# Recognizing a mixed aromatic and polar surface on an NlpC/P60 protein

A surface that mixes aromatic rings and aliphatic side chains with hydroxyls, basic groups and exposed backbone poses a chemical problem. A binder must cover the nonpolar parts without stranding polar groups away from water. The surface here belongs to an NlpC/P60 domain-containing protein from an unclassified member of the Spirochaetota, and the binder is a 67-residue miniprotein with three helices. All structures and binding changes come from computation, not from laboratory measurement.

Target sequence: MKHCASKSTLLFVFLLSCVSNSGSYQDTWRNGWYYNKGDRMKIVRTAKRHLGVRYRNGGSSPDGFDCSGYVMYVYKRNGVLLPRTVKSQYYAGKKISFGTARPGDLIFFKITKKRYSHVGIYVGDGRFIHAPRTGKRVSYADMDKPYWKKRYIGAVTFMQGNRL

Starting binder: GNDDSFEDPEELLDVLFNKARQEPGPEEALAEARRFARDFGYSDAQIAALIYLLIKRIEREMRRAQQ

Here is the predicted structure of the unmutated complex.
């Protein structure tokens, strides 16, 4: 094998993957690390719990959200730490087609000159919840409305990698 | 591509951290992080530096999770 890892990397992987009678690293990895398998309903429930919260640029708490701050907060409440920005959330997830999106998955739009400028949480039946913009509140929107359909750029999931 | 880089190195680390935690174990996590960074166009030297920082981030977060 060509040398792709430093000594520190090999030692780190060896220490974390060593068979440990304590099981602490493997247990920590699985219990607090491995992302959620089938908690889609908890994500959707949390998303709905924050309907009506005002939009706030830079906001990431129930005091006010921007679009990616809302997503980050909902996922954090369910044990999944997402990156802060729309672009990083898009790249952090596994890309999926809209036809395979399930409730809890993320959908992305271009609403400014920046390609990765908006994100919402899909909730099924062609609808998503998002923090839309200044002066508005966390609310439902429809993928079938021309405004959103025209601006759709992709979907990602954080939940498909948990199959056995 | 002119939109393919991340503005902030910490933003890229957040992406790599999220990709890592979607894997069933640490070996798979580091392999996926390397694959992503290589496909995204980073050099071997840049990838080595990113992996070192990722390991430090993982160690910190695992200590925090054991509290």
């Amino acid at each position: 094998m060509k040398h792709c890892a430093s000594k520190s990397t090999l030692l780190f992987v060896f220490l974390l993957s060593c068979v440990s009678n304590s099981g602490s690293y493997q247990d920590t990895w699985r219990n607090g690390w491995y992302y959620n398998k089938g908690d889609r309903m908890k994500i959707v429930r949390t998303a709905k719990r924050h309907l009506g919260v005002r939009y706030r640029n830079g906001g990431s708490s129930p005091d006010g959200f921007d679009c990616s701050g809302y997503v980050m907060y909902v996922y954090k409440r369910n044990g999944v730490l997402l990156p802060r920005t729309v672009k990083s959330q898009y790249y952090a997830g596994k890309k999926i087609s809209f036809g395979t999106a399930r409730p809890g998955d993320l959908i992305f739009f271009k609403i400014t000159k920046k390609r990765y400028s908006h994100v919402g949480i899909y909730v099924g039946d062609g609808r998503f919840i998002h923090a839309p913009r200044t002066g508005k509140r966390v609310s439902y929107a429809d993928m079938d409305k021309p405004y959103w359909k025209k601006r759709y750029i992709g979907a990602v999931t954080f939940m498909q990698g948990n199959r056995l | 591509g002119n939109d393919d880089s991340f503005e902030d190195p910490e933003e890229l680390l957040d992406v790599l951290f999220n990709k890592a935690r979607q894997e069933p174990g640490p070996e798979e996590a580091l392999a996926e992080a390397r694959r992503f960074a290589r496909d995204f166009g980073y050099s071997d030297a840049q990838i080595a530096a990113l992996i070192y920082l990722l390991i430090k981030r993982i160690e910190r977060e695992m200590r925090r999770a054991q509290q």

Every mutation is made in the binder, on the running best, and is judged against it.

## Around target Trp29 and Trp33

The first design changes Arg21 to Met in helix 1 and is predicted to improve binding. The arginine lies against target Trp33 and hydrogen-bonds to the backbone of target Trp33 and Gly79. Methionine gives up those bonds but touches target Trp29, Trp33 and Tyr34, and a flexible, uncharged chain plausibly suits this aromatic cluster better. Elsewhere, binder Arg34 gains a hydrogen bond to target Thr9. Met21 is carried forward.

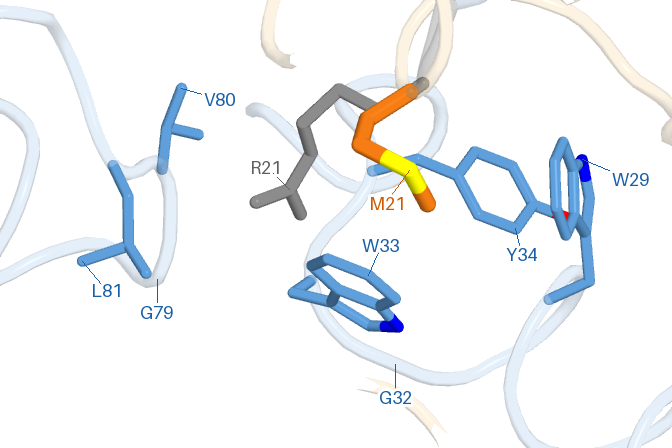
Arg21 to Met near target Trp29, Trp33 and Tyr34, with the old side chain gray, the new one orange and target residues blue. Dashes in these pictures mark polar contacts in a single prediction; some don't hold up in repeat predictions, and the text doesn't count them.

Changing Pro24 to Val, in the loop after helix 1, lowers predicted affinity. Proline only grazes target Trp29, and valine does little more, brushing Trp29 and Asn162. The contacts explain little, though the proline ring may help shape the turn.

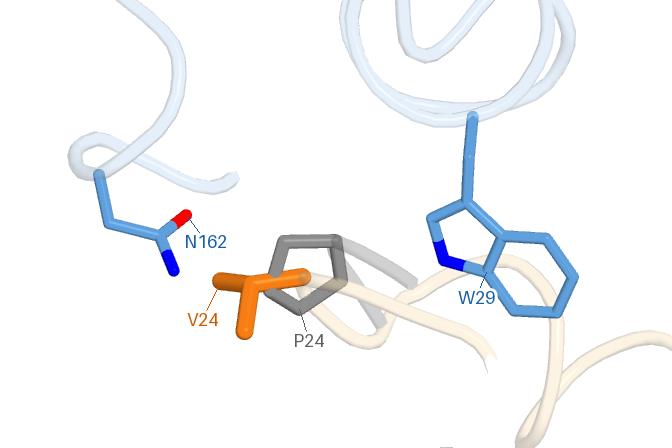
Pro24 to Val beside target Trp29 and Asn162.

With Glu61 to Asn in helix 3, the design is expected to be a weaker binder. Glutamate rests against target Trp33, whereas the shorter asparagine keeps no lasting contact. Glutamate's reach and shape seem to suit the edge of this ring.

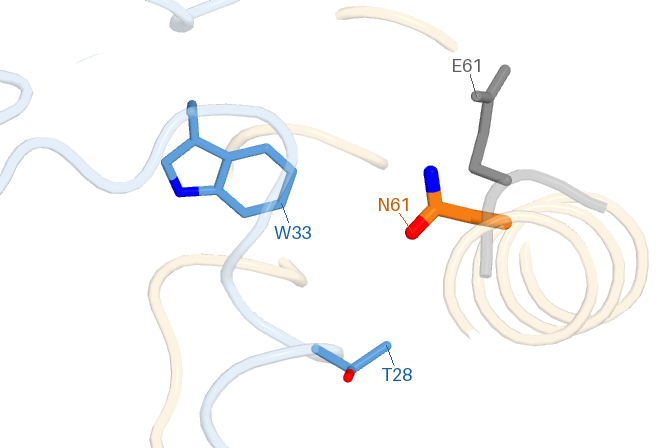
Glu61 to Asn with target Thr28 and Trp33.

## Helices 1 and 2

Asn18 to Tyr, in helix 1, leaves predicted affinity about the same. Asparagine touches target Pro83 and Ala92; tyrosine keeps Pro83 and exchanges Ala92 for Leu81 and Leu82. The ring appears to trade one nonpolar contact for another without net benefit, and Asn18 stays.

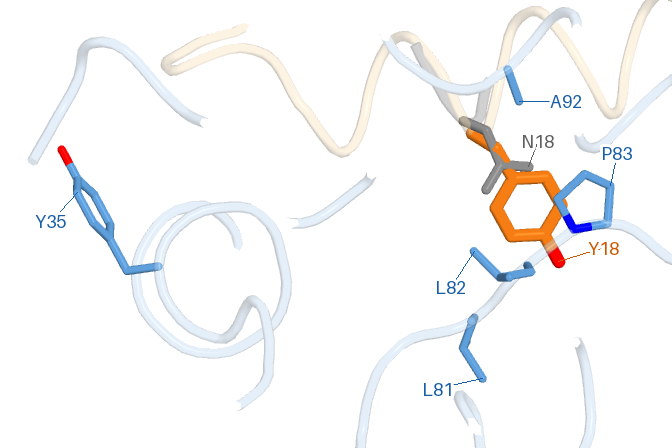
Asn18 to Tyr among target Leu81, Leu82, Pro83 and Ala92.

Arg34 to Leu, in helix 2, is predicted to impair binding. Arginine hydrogen-bonds to target Thr9 and the backbone of target Ala5. Leucine has no side-chain donor and makes no steady contact, which suggests that this spot calls for a long polar group.

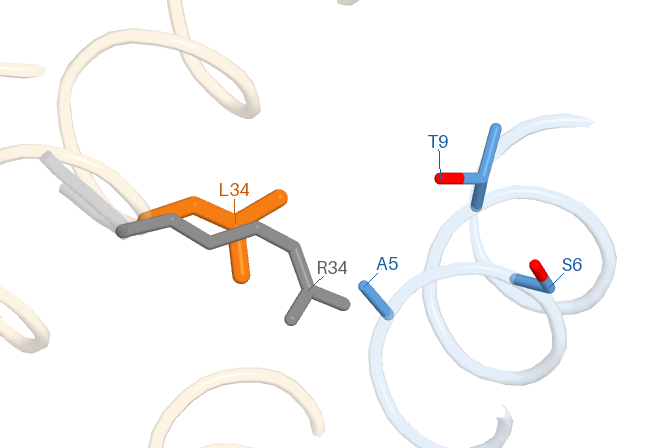
Arg34 to Leu near target Ala5, Ser6 and Thr9.

After Gln22 to Tyr in helix 1, the design is far less likely to bind, by the model. Glutamine lies against target Tyr35 and hydrogen-bonds to target Gln160 and the backbone of Ala92. The tyrosine variant cannot be placed reliably, so its contacts are unknown. A bulky ring is probably a poor substitute for the slender amide.

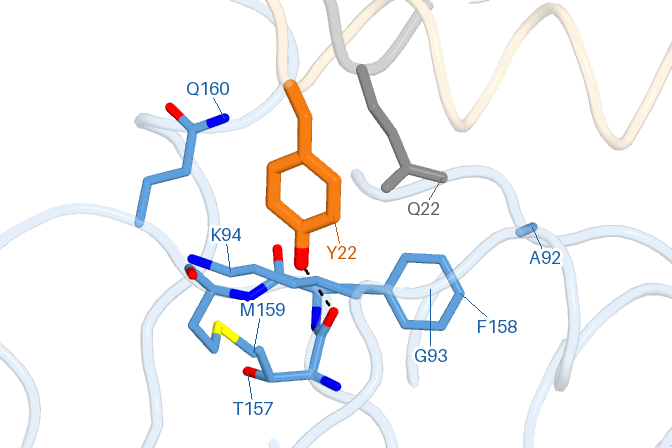
Gln22 to Tyr near target Ala92, Phe158 and Gln160.

## The stretch from target Phe12 to Trp29

Predicted affinity falls with Ile55 to Asp in helix 3. Isoleucine sits against target Phe12. Aspartate instead hydrogen-bonds to target Trp29, and the binder shifts, losing contacts that include its Phe17 against target Trp33. The new bond apparently does not repay the loss of a nonpolar partner for Phe12 and the rearrangement.

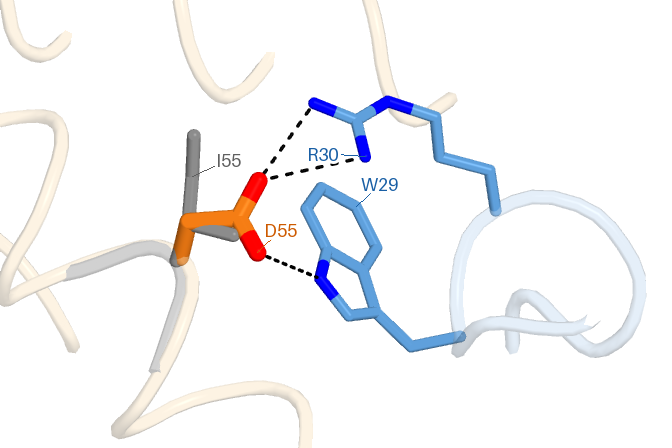
Ile55 to Asp with target Trp29 and Arg30, the old binder laid onto the new pose.

Gly25 to Asn, in the loop before helix 2, is also expected to give a weaker binder. Both residues merely skim target Trp29, but binder Pro26 loses target Leu16, Ile58 loses Phe12, and Arg34 loses Thr9. Glycine may allow a backbone geometry that seats the neighboring helices.

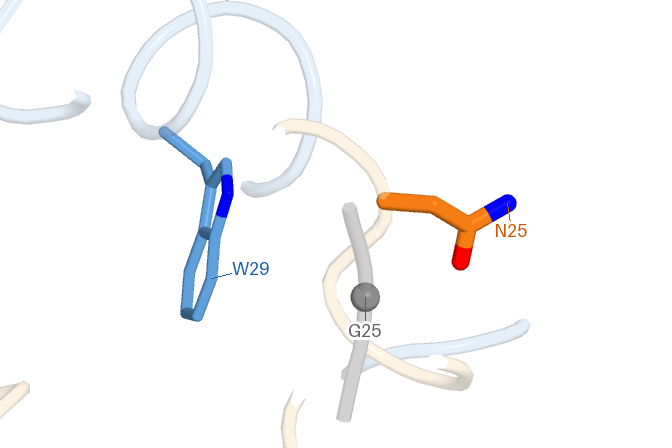
Gly25 to Asn next to target Trp29.

Gln66 to Leu, at the end of helix 3, makes no appreciable difference to predicted affinity. Glutamine hydrogen-bonds to target Ser24 and touches Tyr25, while leucine makes nonpolar contact with both. Either chemistry seems acceptable at this edge, and Gln66 is retained.

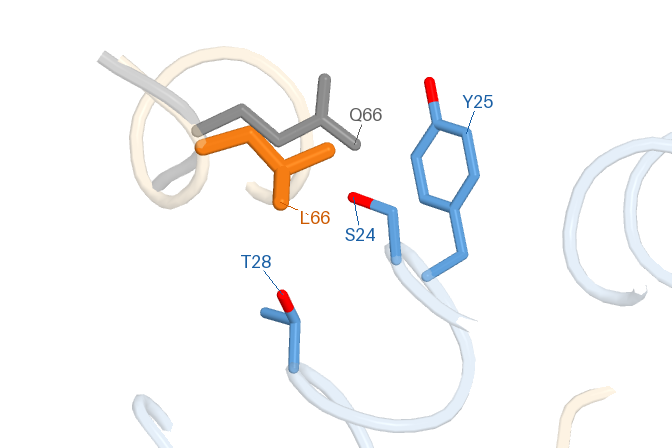
Gln66 to Leu near target Ser24, Tyr25 and Thr28.

## The amino-terminal loop and helix 3

With Asp4 to Met in the amino-terminal loop, predicted affinity falls sharply. The carboxylate hydrogen-bonds to target Tyr91 and Tyr116, with basic Lys87 and Arg115 nearby. No trustworthy binding arrangement emerges for methionine. An acidic acceptor may help anchor this end of the binder in a way that a thioether cannot.

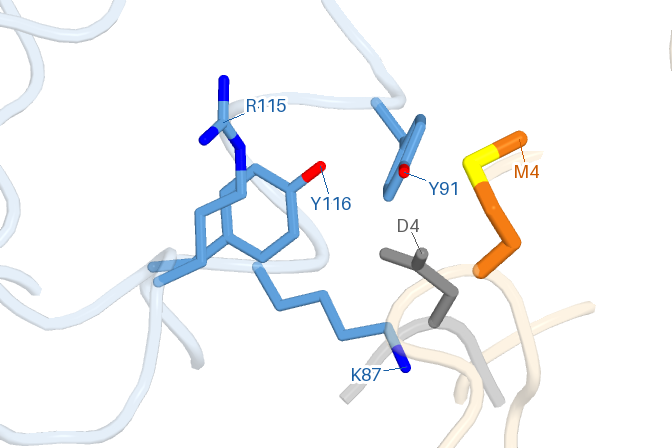
Asp4 to Met among target Lys87, Tyr91, Arg115 and Tyr116.

Glu61 to Arg is predicted to impair binding. The contact with target Trp33 gives way to glancing approaches to Tyr34 and Leu81. The binder shifts, gaining a salt bridge from its Glu27 to target Arg30 but pulling its Phe17 off Trp33. Both a shorter and a longer replacement thus lose the ring, so length alone is unlikely to be what matters.

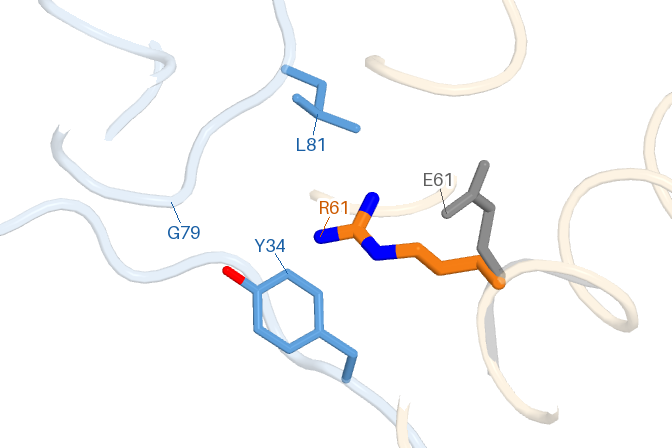
Glu61 to Arg with target Tyr34, Gly79 and Leu81, the old binder laid onto the new pose.

For Ile58 to Trp, in helix 3, predicted affinity is lower. Isoleucine touches target Phe12 and Trp29. Tryptophan keeps Trp29 and reaches Val19 but leaves Phe12, as does binder Leu30. The larger ring may push apart surfaces that the compact side chain brings together.

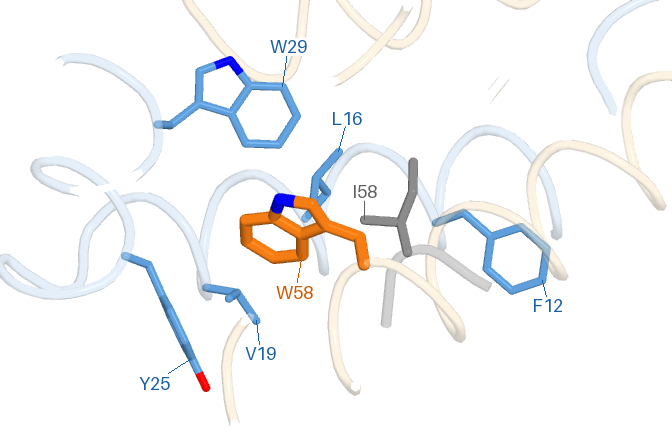
Ile58 to Trp among target Phe12, Leu16, Val19, Tyr25 and Trp29.

## Helix 1 and its surroundings

Asn18 to Ile is expected to make a stronger binder. Isoleucine keeps asparagine's contacts with target Pro83 and Ala92 and adds Leu81, which binder Met21 now touches too. Since tyrosine brings no gain here, the benefit probably lies in a compact aliphatic shape that reaches Leu81 without surrendering Ala92. This design becomes the running best.

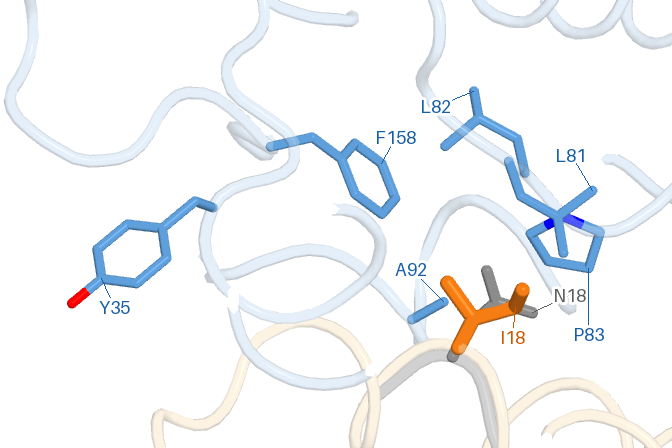
Asn18 to Ile among target Leu81, Leu82, Pro83 and Ala92.

Gln22 to Arg makes the design less likely to bind, by the model. In this background glutamine hydrogen-bonds to the backbone of target Ala92 and rests against Phe158. Arginine only brushes target Ala92, Lys94, Thr157 and Gln160, and binder Met21 loses target Leu81. As with tyrosine, a larger group seems unable to reproduce the amide's fit.

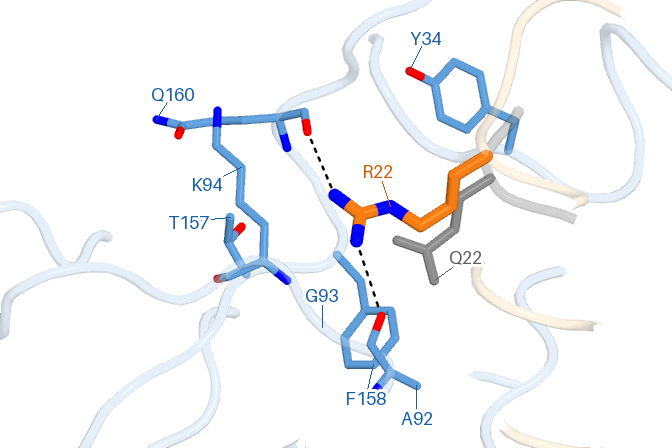
Gln22 to Arg near target Ala92, Lys94, Thr157 and Gln160.

With Ala37 to Leu in helix 2, predicted affinity rises. Neither residue touches the target consistently, so the contacts do not explain the gain. Leucine might fill space within the binder and steady its helices. Leu37 joins the running best.

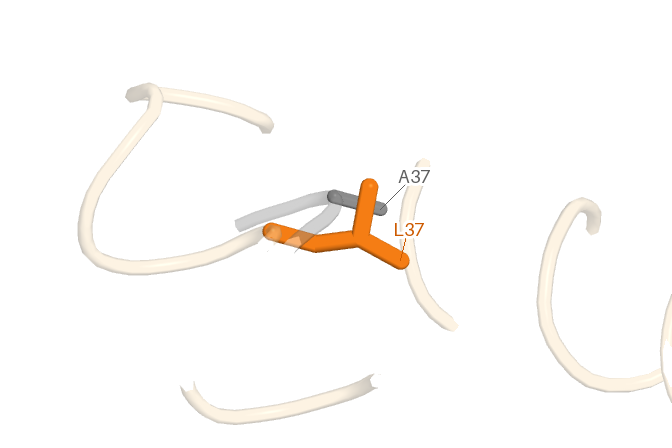
Ala37 to Leu, with no target residue close enough to be drawn.

Gln22 to Arg, now made alongside Leu37, is again predicted to impair binding. The hydrogen bond to target Ala92 disappears, and arginine drifts loosely past target Tyr34, Tyr35, Val80 and Phe158. Its different placement in the two backgrounds suggests that it finds no settled partner.

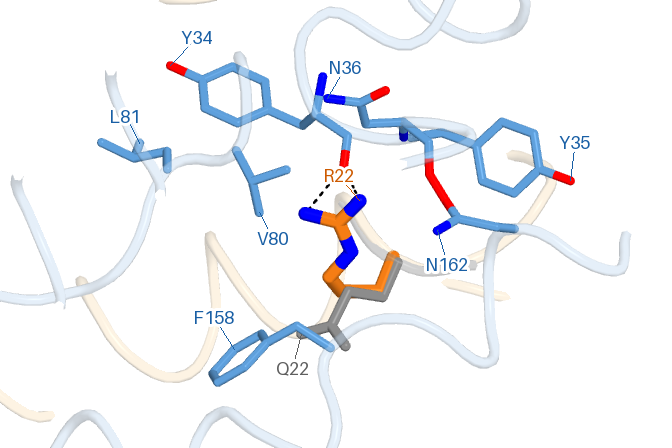
Gln22 to Arg near target Tyr34, Tyr35, Val80 and Phe158.

Asp3 to Pro, in the amino-terminal loop, leaves predicted affinity essentially unchanged. Aspartate scarcely reaches target Lys87, and proline has no stable contact, so little seems to be at stake. Asp3 stays.

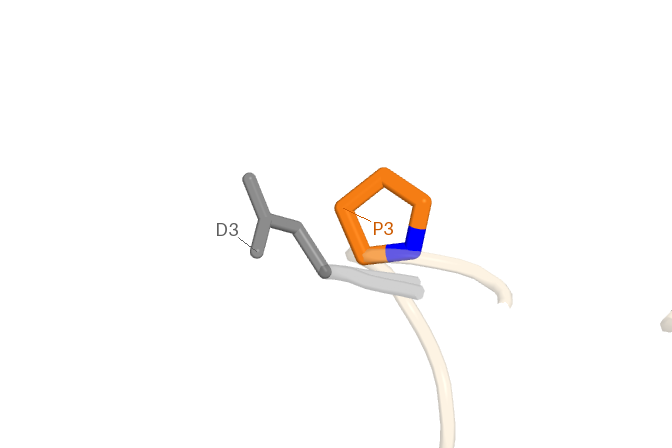
Asp3 to Pro, with no target residue close enough to be drawn.

## What the target wants from a binder

The best design overall combines Arg21 to Met, Asn18 to Ile and Ala37 to Leu. Its predicted affinity is far higher than that of the starting design, and its interface is modelled with confidence.

Final binder: GNDDSFEDPEELLDVLFIKAMQEPGPEEALAEARRFLRDFGYSDAQIAALIYLLIKRIEREMRRAQQ

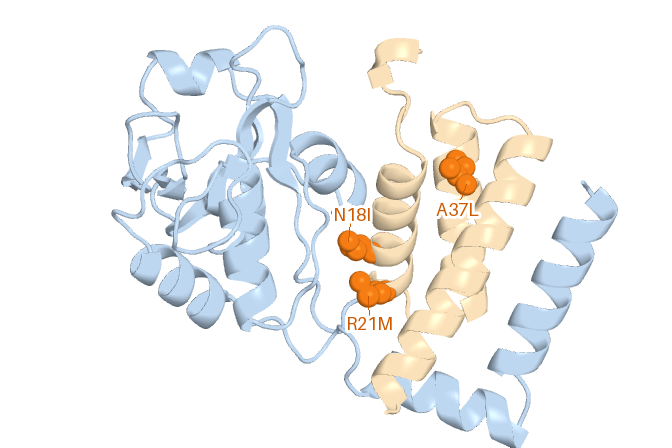
The final complex, with the target pale blue, the binder pale orange and the side chains that differ from the start as orange spheres.

The predictions favor aliphatic side chains of moderate size on the nonpolar patches. Binder Ile18 covers target Leu81, Leu82, Pro83 and Ala92, and Met21 spans target Trp33 and Leu81. Ile55 and Ile58 meet target Phe12, with Ile58 also touching Trp29. Binder Phe6, Phe36 and Phe40 against target Tyr91, and Met62 against Tyr25, Trp29 and Trp33, also carry the modelled interface, although none is tested by mutation.

At the polar sites, the predictions favor the amide of binder Gln22 at the backbone of target Ala92, the donor group of Arg34 at target Thr9, and the carboxylate of Asp4, although its bonds to the target tyrosines do not appear in every model. They also favor Glu61 beside target Trp33, Pro24 and Gly25 in the binder's turn, and Leu37 away from the interface. Binder positions 3 and 66 tolerate the replacements tried.

The changes to avoid, by the model, are bulkier groups at binder positions 22 and 58, a negative charge at 55, asparagine or arginine at 61, and nonpolar replacements for the hydrogen-bonding groups at 4 and 34.